Mutating a minibinder against a SnoaL-like protein

The target was a SnoaL-like domain-containing protein from Paracoccaceae, and the sequence used may be just one domain of it.

Target sequence: MRLLNKDEIVKLANSYAKAWTAHDGAAVAGHFADHGTAEVNGAEPVKGHAAIAELTTALFEMFADLHMMCDDIRISGHNAVVTWTFYGHHADNAKFAKISGWEEWTLTDDLKIARSRRWYDPEDLIEQCGEAAAQMN

Starting binder, 75 residues: SFEEVLEEIKELAKSNLNTKEKKKEAEKKRKELHKALMEKIAEIRKKSGDSEEASKKIRKAFKQWLMAQLVLARL

Backbone model:
Amino acid sequence: MRLLNKDEIVKLANSYAKAWTAHDGAAVAGHFADHGTAEVNGAEPVKGHAAIAELTTALFEMFADLHMMCDDIRISGHNAVVTWTFYGHHADNAKFAKISGWEEWTLTDDLKIARSRRWYDPEDLIEQCGEAAAQMN
Amino acid sequence: SFEEVLEEIKELAKSNLNTKEKKKEAEKKRKELHKALMEKIAEIRKKSGDSEEASKKIRKAFKQWLMAQLVLARL
Repeated sequence: MRLLNKDEIVKLANSYAKAWTAHDGAAVAGHFADHGTAEVNGAEPVKGHAAIAELTTALFEMFADLHMMCDDIRISGHNAVVTWTFYGHHADNAKFAKISGWEEWTLTDDLKIARSRRWYDPEDLIEQCGEAAAQMN
Repeated sequence: SFEEVLEEIKELAKSNLNTKEKKKEAEKKRKELHKALMEKIAEIRKKSGDSEEASKKIRKAFKQWLMAQLVLARL
């Protein structure tokens, strides 16, 4: 495996957050390896650019003004943990939500995300915009 | 079916079950929900391939799945 440049990994994290804030699901997915996986809160991973773009775009439809900030990153070899803050208004009820969480990455030699595991506290999100969550529409 | 599992989760949230019973049922529903989602996506792909129609349906299913996960997390 190639030694990865830490500055390049930081740039990758900033590019990723920018793609989320631009509401560009294809651009978000483009940060992943061709068969890369994305897991959210321990649910079964989605695999590949098409599925990752669809999942990401579904989130943009739920939070049309979503903004993501990369707060910090810790890097060791081909592994990184990005802490982030997500905020926006839920599309169904206009309730504001601001939550923090993290995303664990395993990176390829060409600086693509091979595996992503995202975690945030779902109780925090529900307490801030829970009425929309309860509707399941 | 995916839609049946979504309805069962909604009914579970409205039920008079106590907290312990709801948590037990929620764990069961998480497994059913995952299987139902995978089957729903496969069905959409089989009918419509990689069309924009398929994409819209898959995004709707993902939104429903994400909301159901939040409801289950509170139980």

The site on the target included a helical stretch from A50 to M62 and the loop from A43 to V46. It also took in Y120, helical residues from P122 to I126, and the tail from A133 to N137. The binder met it mainly with its third helix. All structures and changes in binding were computed, and none was measured in the lab. Each variant was compared with the reference, the best design up to that point.

The first mutation was F62->A, in the binder's third helix, where the phenylalanine lay against target V46, E54 and L55. With this change, the binder was expected to bind less tightly. The variant could not be placed reliably on the target and was dropped. A methyl group probably could not cover the nonpolar surface that the ring had buried.

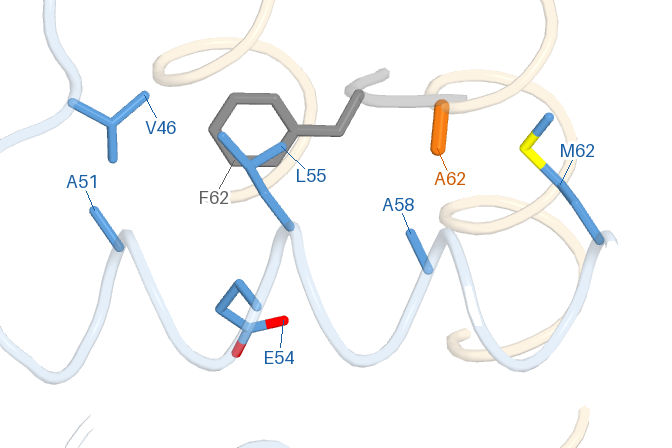
F62->A near target V46, E54 and L55, with the old side chain gray, the new one orange and target residues blue. These views use one predicted model apiece and draw its polar contacts as dashes; the text goes by what most predictions agree on, which may be fewer bonds.

R59->T replaced a third-helix arginine that touched target T57 and formed salt bridges with E54 and E61. When threonine was put in, predicted affinity held, and the reference stayed. T59 rested on target T57 and A58. Binder R45 paired with target E54, binder H34 and M38 made new loop contacts, and binder R74 lost its bridge to target E123. These gains and losses may have roughly balanced.

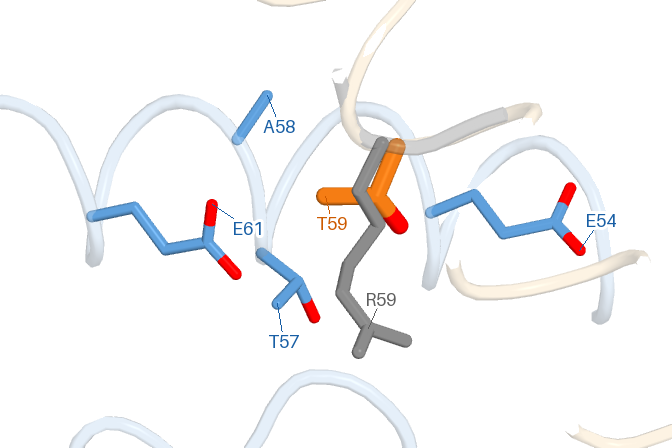
R59->T with target E54, T57, A58 and E61.

L70->K altered a leucine farther along that helix, nestled among target P122, L125 and I126. Predicted affinity decreased, and the mutation was not kept. No dependable bound arrangement emerged. The likely cost was putting a charged amine into a hydrophobic patch, where little could replace the water around it.

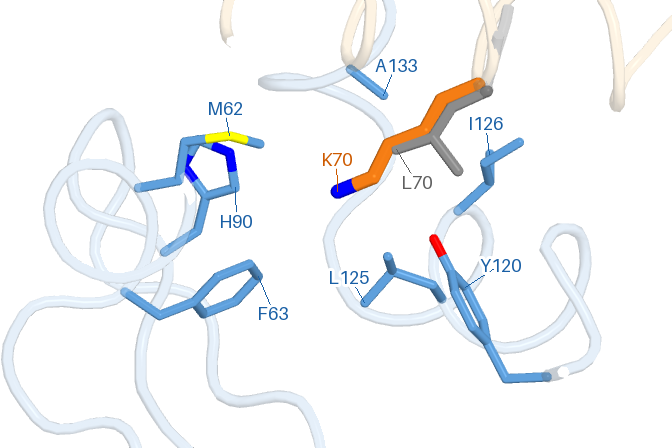
L70->K, overlaid on the earlier design's pose, near target Y120, L125 and I126.

R74->T came near the binder's C-terminus, where arginine touched target I126 and formed a salt bridge with E123. The variant was predicted to associate about as readily as the reference, which was retained. Threonine kept only the I126 contact. The bridge seemed to add little, as is common for ion pairs exposed to water.

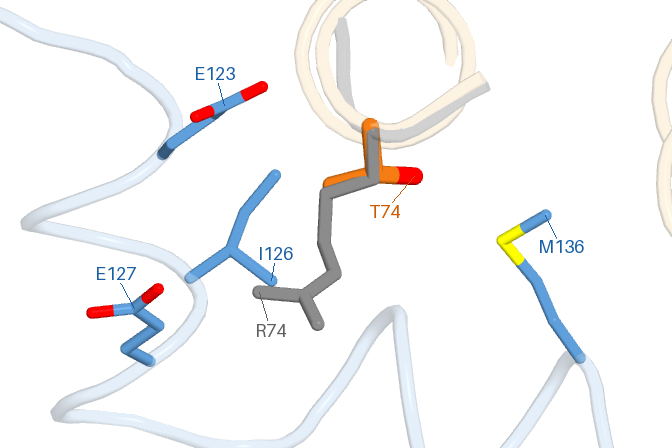
R74->T with target E123 and I126.

L70->W returned to the leucine on target P122, L125 and I126. This variant bound about as tightly as the reference in the prediction and was not adopted. Tryptophan kept L125 and I126, exchanged P122 for M62, and hydrogen-bonded to target Y120. Together with the lysine result, this suggested that the patch cared more about nonpolar character than exact size.

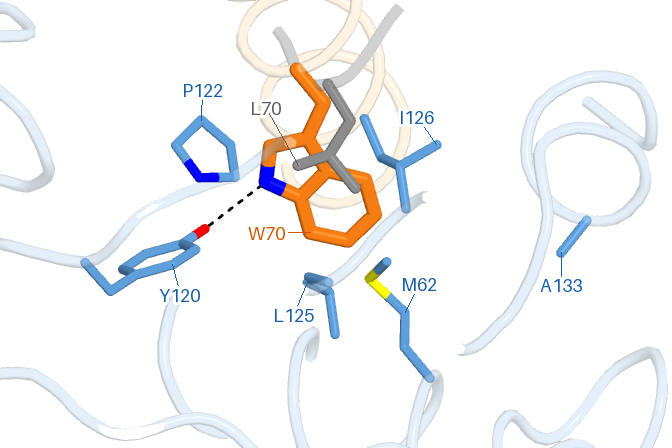
L70->W with target M62, Y120, P122, L125 and I126.

S55->K changed a serine early in the third helix that hydrogen-bonded to target E54. With lysine there, the binder was expected to bind more tightly, and this became the reference. K55 lay against E54 without a salt bridge appearing. Its longer chain, its positive charge near an acidic surface, or its greater preference for helices could each have helped.

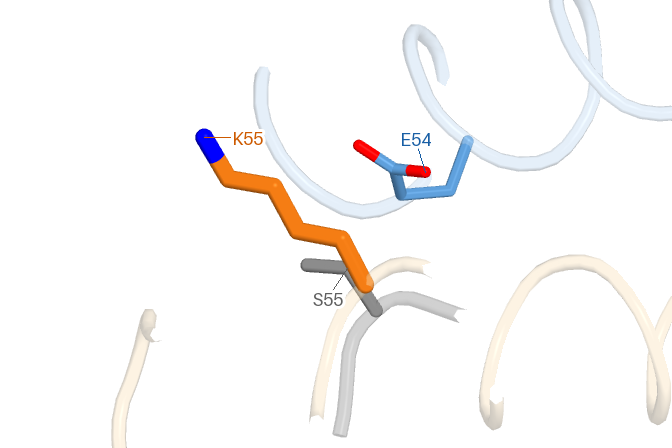
S55->K beside target E54.

R45->F was in the binder's second helix, where arginine only grazed target A50 and A51. When phenylalanine went in, predicted affinity fell sharply, and the variant was discarded. It had no reliable docked position. So faint an original contact did not explain the loss, though removing a positive charge near target E54 may have contributed.

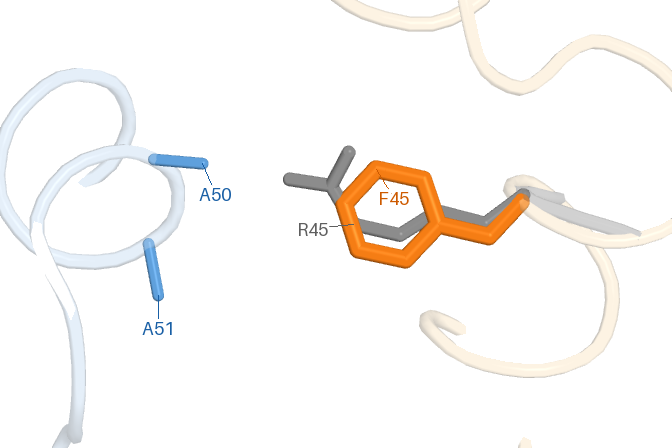
R45->F, overlaid on the earlier design's pose, near target A50 and A51.

V71->I enlarged a third-helix valine that touched target A134. Computed affinity was maintained, so the reference stood. Isoleucine contacted target M136 instead, and binder K10 regained a contact with M136 that it had made in the starting design. The target's tail appeared to accept either branched hydrophobic residue.

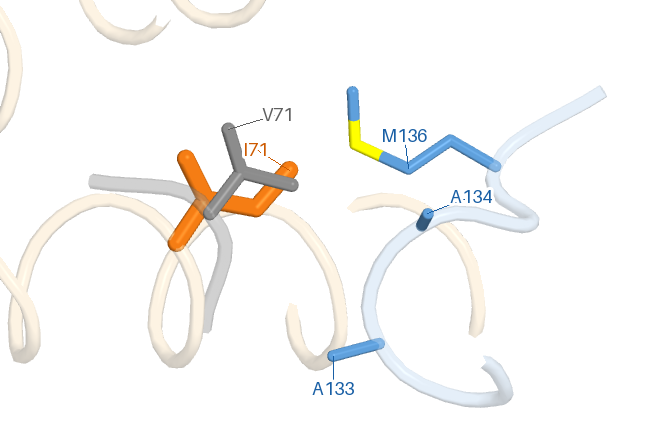
V71->I with target A133, A134 and M136.

L37->F changed a second-helix leucine with no consistent contact to the target. The variant was predicted to associate far less readily, and it was set aside. Its placement on the target was uncertain. Interface contacts offered no explanation, but the bulkier ring may have disturbed packing between the binder's own helices.

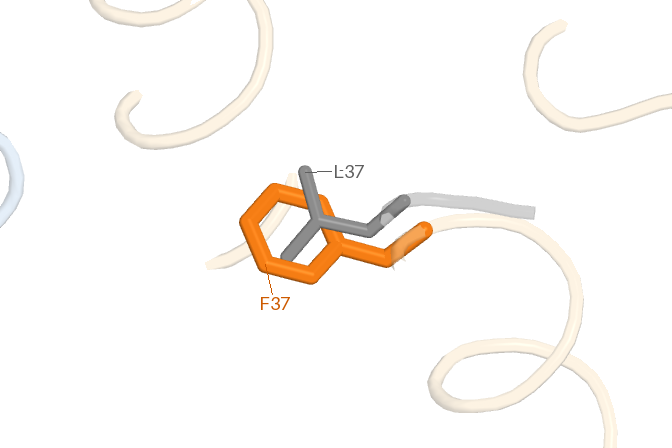
L37->F, with no target residue close enough to be drawn.

V71->T revisited the valine on target A134. This variant was predicted to bind less tightly than the reference and was not kept. Threonine made no lasting contact with the target. It has nearly the shape of valine, with a hydroxyl in place of a methyl, so added polarity was the likely problem, consistent with isoleucine being tolerated.

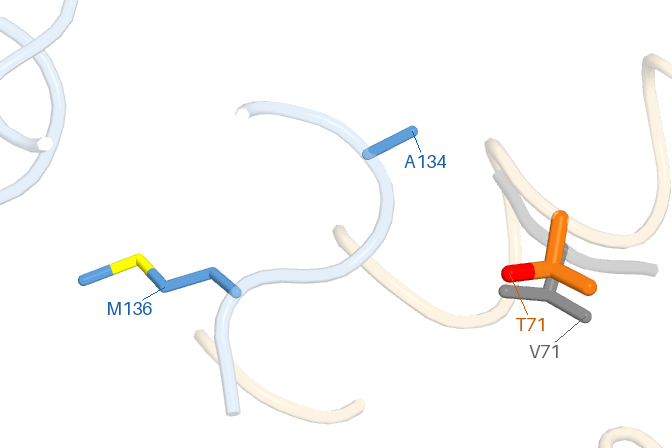
V71->T with target A134 and M136.

M67->V shortened a third-helix methionine that touched target M62, Q135 and M136. With valine, the binder was expected to bind more tightly, and the new reference carried both S55->K and M67->V. V67 gave up M62 but contacted target A134, Q135 and M136, while binder K10 again reached M136. A compact hydrophobic side chain may have let the tail settle more snugly against the binder.

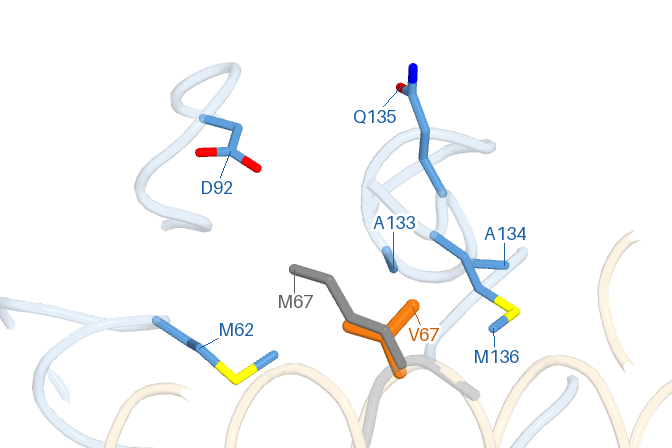
M67->V with target M62, A134, Q135 and M136.

K10->Y replaced that first-helix lysine on target M136. When tyrosine was introduced, predicted affinity dropped steeply, and lysine was retained. Y10 merely brushed target A134 and N137, and binder I9, A68 and V71 all lost M136. The rigid ring seemed to dislodge the methionine from a niche between the binder's first and third helices.

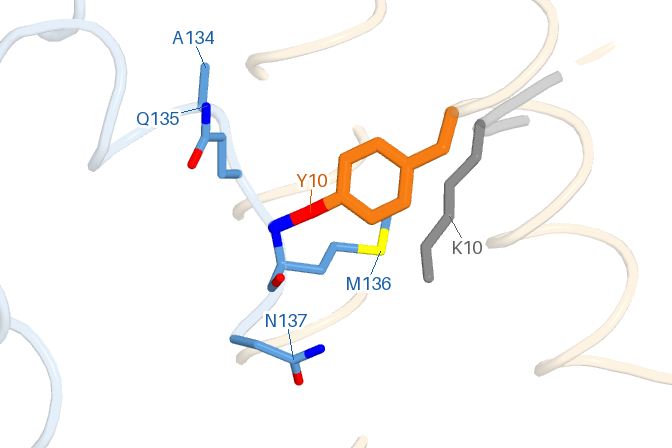
K10->Y with target A134, M136 and N137.

A68->E changed a third-helix alanine that also touched target M136. Predicted affinity decreased greatly, and the reference was unchanged. Glutamate found no stable partner on the target. Binder L6 and I9 lost M136, and binder R74 lost a salt bridge it had been making with target E131. A larger, charged side chain probably spoiled the same nonpolar niche.

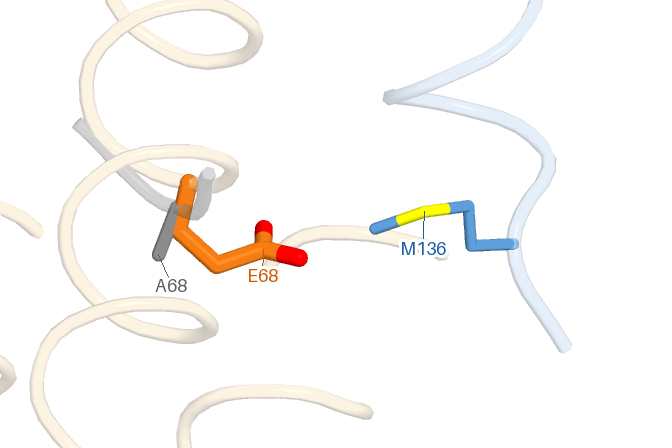
A68->E beside target M136.

F62->A was tried again on the updated reference, where the ring still lay on target V46, E54 and L55. The variant was predicted to associate much less readily and was dropped. Once more, no trustworthy complex was obtained. The changes at binder positions 55 and 67 apparently could not make up for the missing ring.

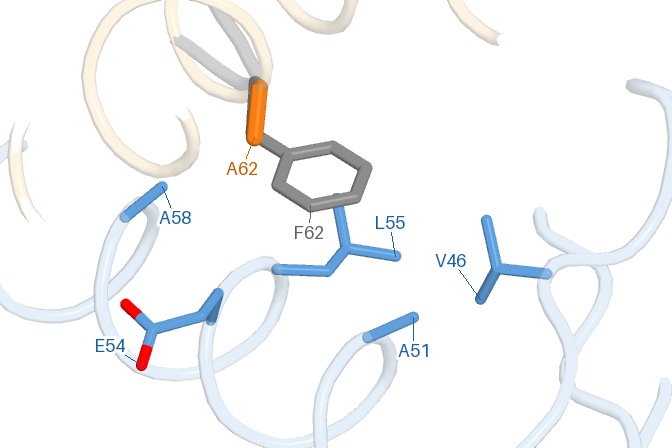
F62->A with target V46, A51, E54 and L55.

H34->G removed a second-helix histidine side chain that rested on target E44. This variant was predicted to bind far more tightly, and it became the reference, keeping K55 and V67. Glycine hardly touched E44, but binder M38 took up that contact and binder W65 reached target V46. Glycine usually destabilizes a helix, so the gain more likely came from making room for the target's loop.

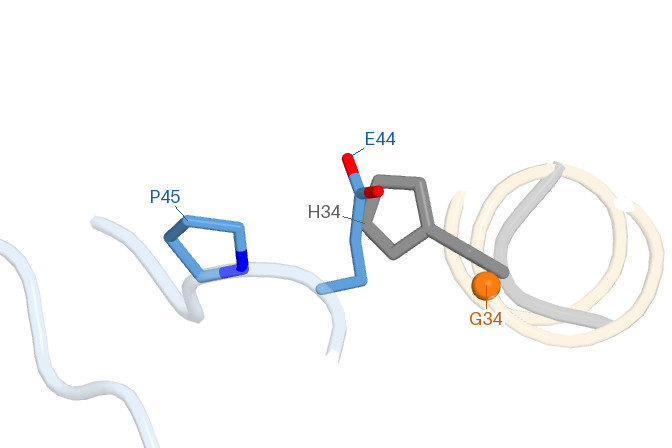
H34->G with target E44 and P45.

F62->A was then applied to this reference, in which the phenylalanine touched target A51 as well as V46, E54 and L55. With alanine, the binder was expected to bind far less tightly, so F62 stayed. A62 reached only L55. Binder M38 shifted from target E44 to V46, and binder W65 lost V46. The ring seemed both to fill this surface and to keep neighboring contacts in place.

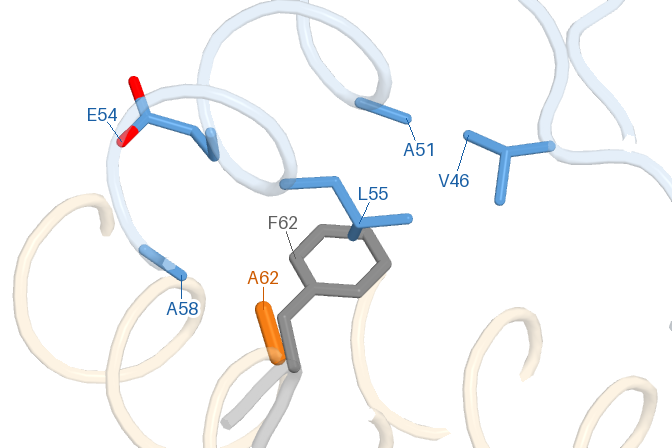
F62->A in the G34 background, with target V46, A51, E54 and L55.

R59->A truncated the arginine that touched target T57 and bridged to E54 and E61. When alanine was substituted, predicted affinity fell heavily, and the mutation was not carried forward. A59 only skimmed target E54, T57 and A58. Binder K55 lost target E54, and binder W65 lost V46. Binder R45 paired with E54, as it had in the threonine variant, so that bridge alone could not explain why threonine was tolerated. Threonine's firmer packing may have mattered, but the two mutations were made on different references.

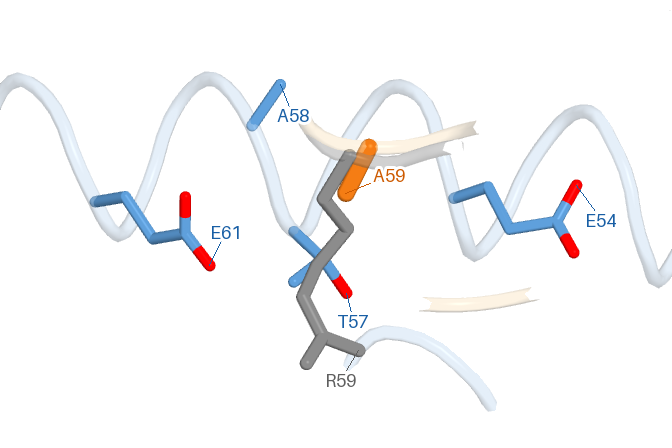
R59->A with target E54, T57, A58 and E61.

K63->R exchanged a third-helix lysine that lay along target A58, E61 and M62 and formed a salt bridge with E61. Computed affinity was maintained, and lysine was kept. Arginine preserved the bridge and the contacts with A58 and M62, suggesting that either long, positive side chain could serve.

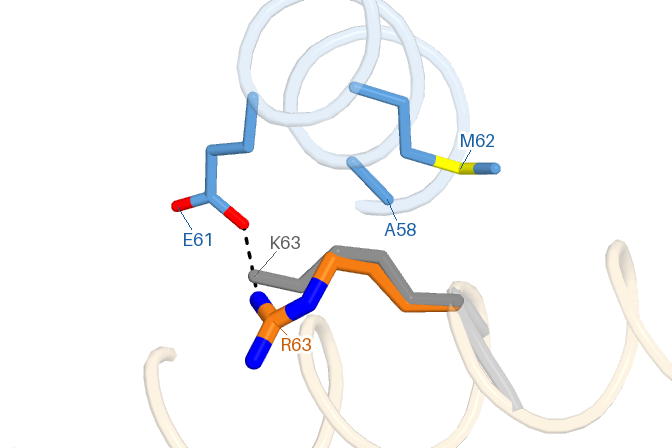
K63->R with target A58, E61 and M62.

The best design overall carried H34->G, S55->K and M67->V. It was predicted to bind far more tightly than the starting binder, and its interface was modelled with confidence.

Final binder: SFEEVLEEIKELAKSNLNTKEKKKEAEKKRKELGKALMEKIAEIRKKSGDSEEAKKKIRKAFKQWLVAQLVLARL

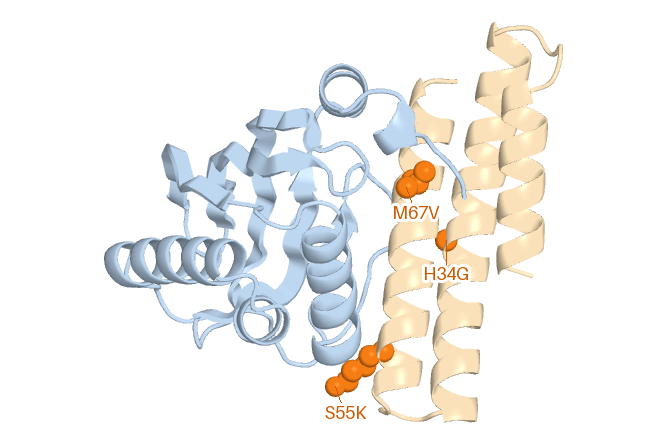
The whole final complex, with the target pale blue, the binder pale orange and the side chains that differ from the start as orange spheres.

For this target, the predictions favored a helix with a hydrophobic face bordered by positive charge. Binder F62 appeared central, with its ring on target V46, A51, E54 and L55, and alanine there was unfavorable in every background tried. Binder W65 and L66 extended that face, though neither was mutated. Position 70 suited leucine or tryptophan against target L125 and I126, but not lysine.

Along target E54 and E61, the predictions favored lysine over serine at binder position 55 and accepted lysine or arginine at 63. Arginine was the safest choice at 59, where threonine was tolerated early on and alanine was costly later. The salt bridge from binder R74 to target E123 looked dispensable.

Around target A134 to M136, the models preferred compact nonpolar residues on the binder: valine at 67, valine or isoleucine at 71 and alanine at 68, with lysine retained at 10. Near target E44, they favored the space left by glycine at binder position 34. They argued against glutamate at 68, threonine at 71, tyrosine at 10, and phenylalanine at 37 or 45, even though those two positions made little or no contact with the target.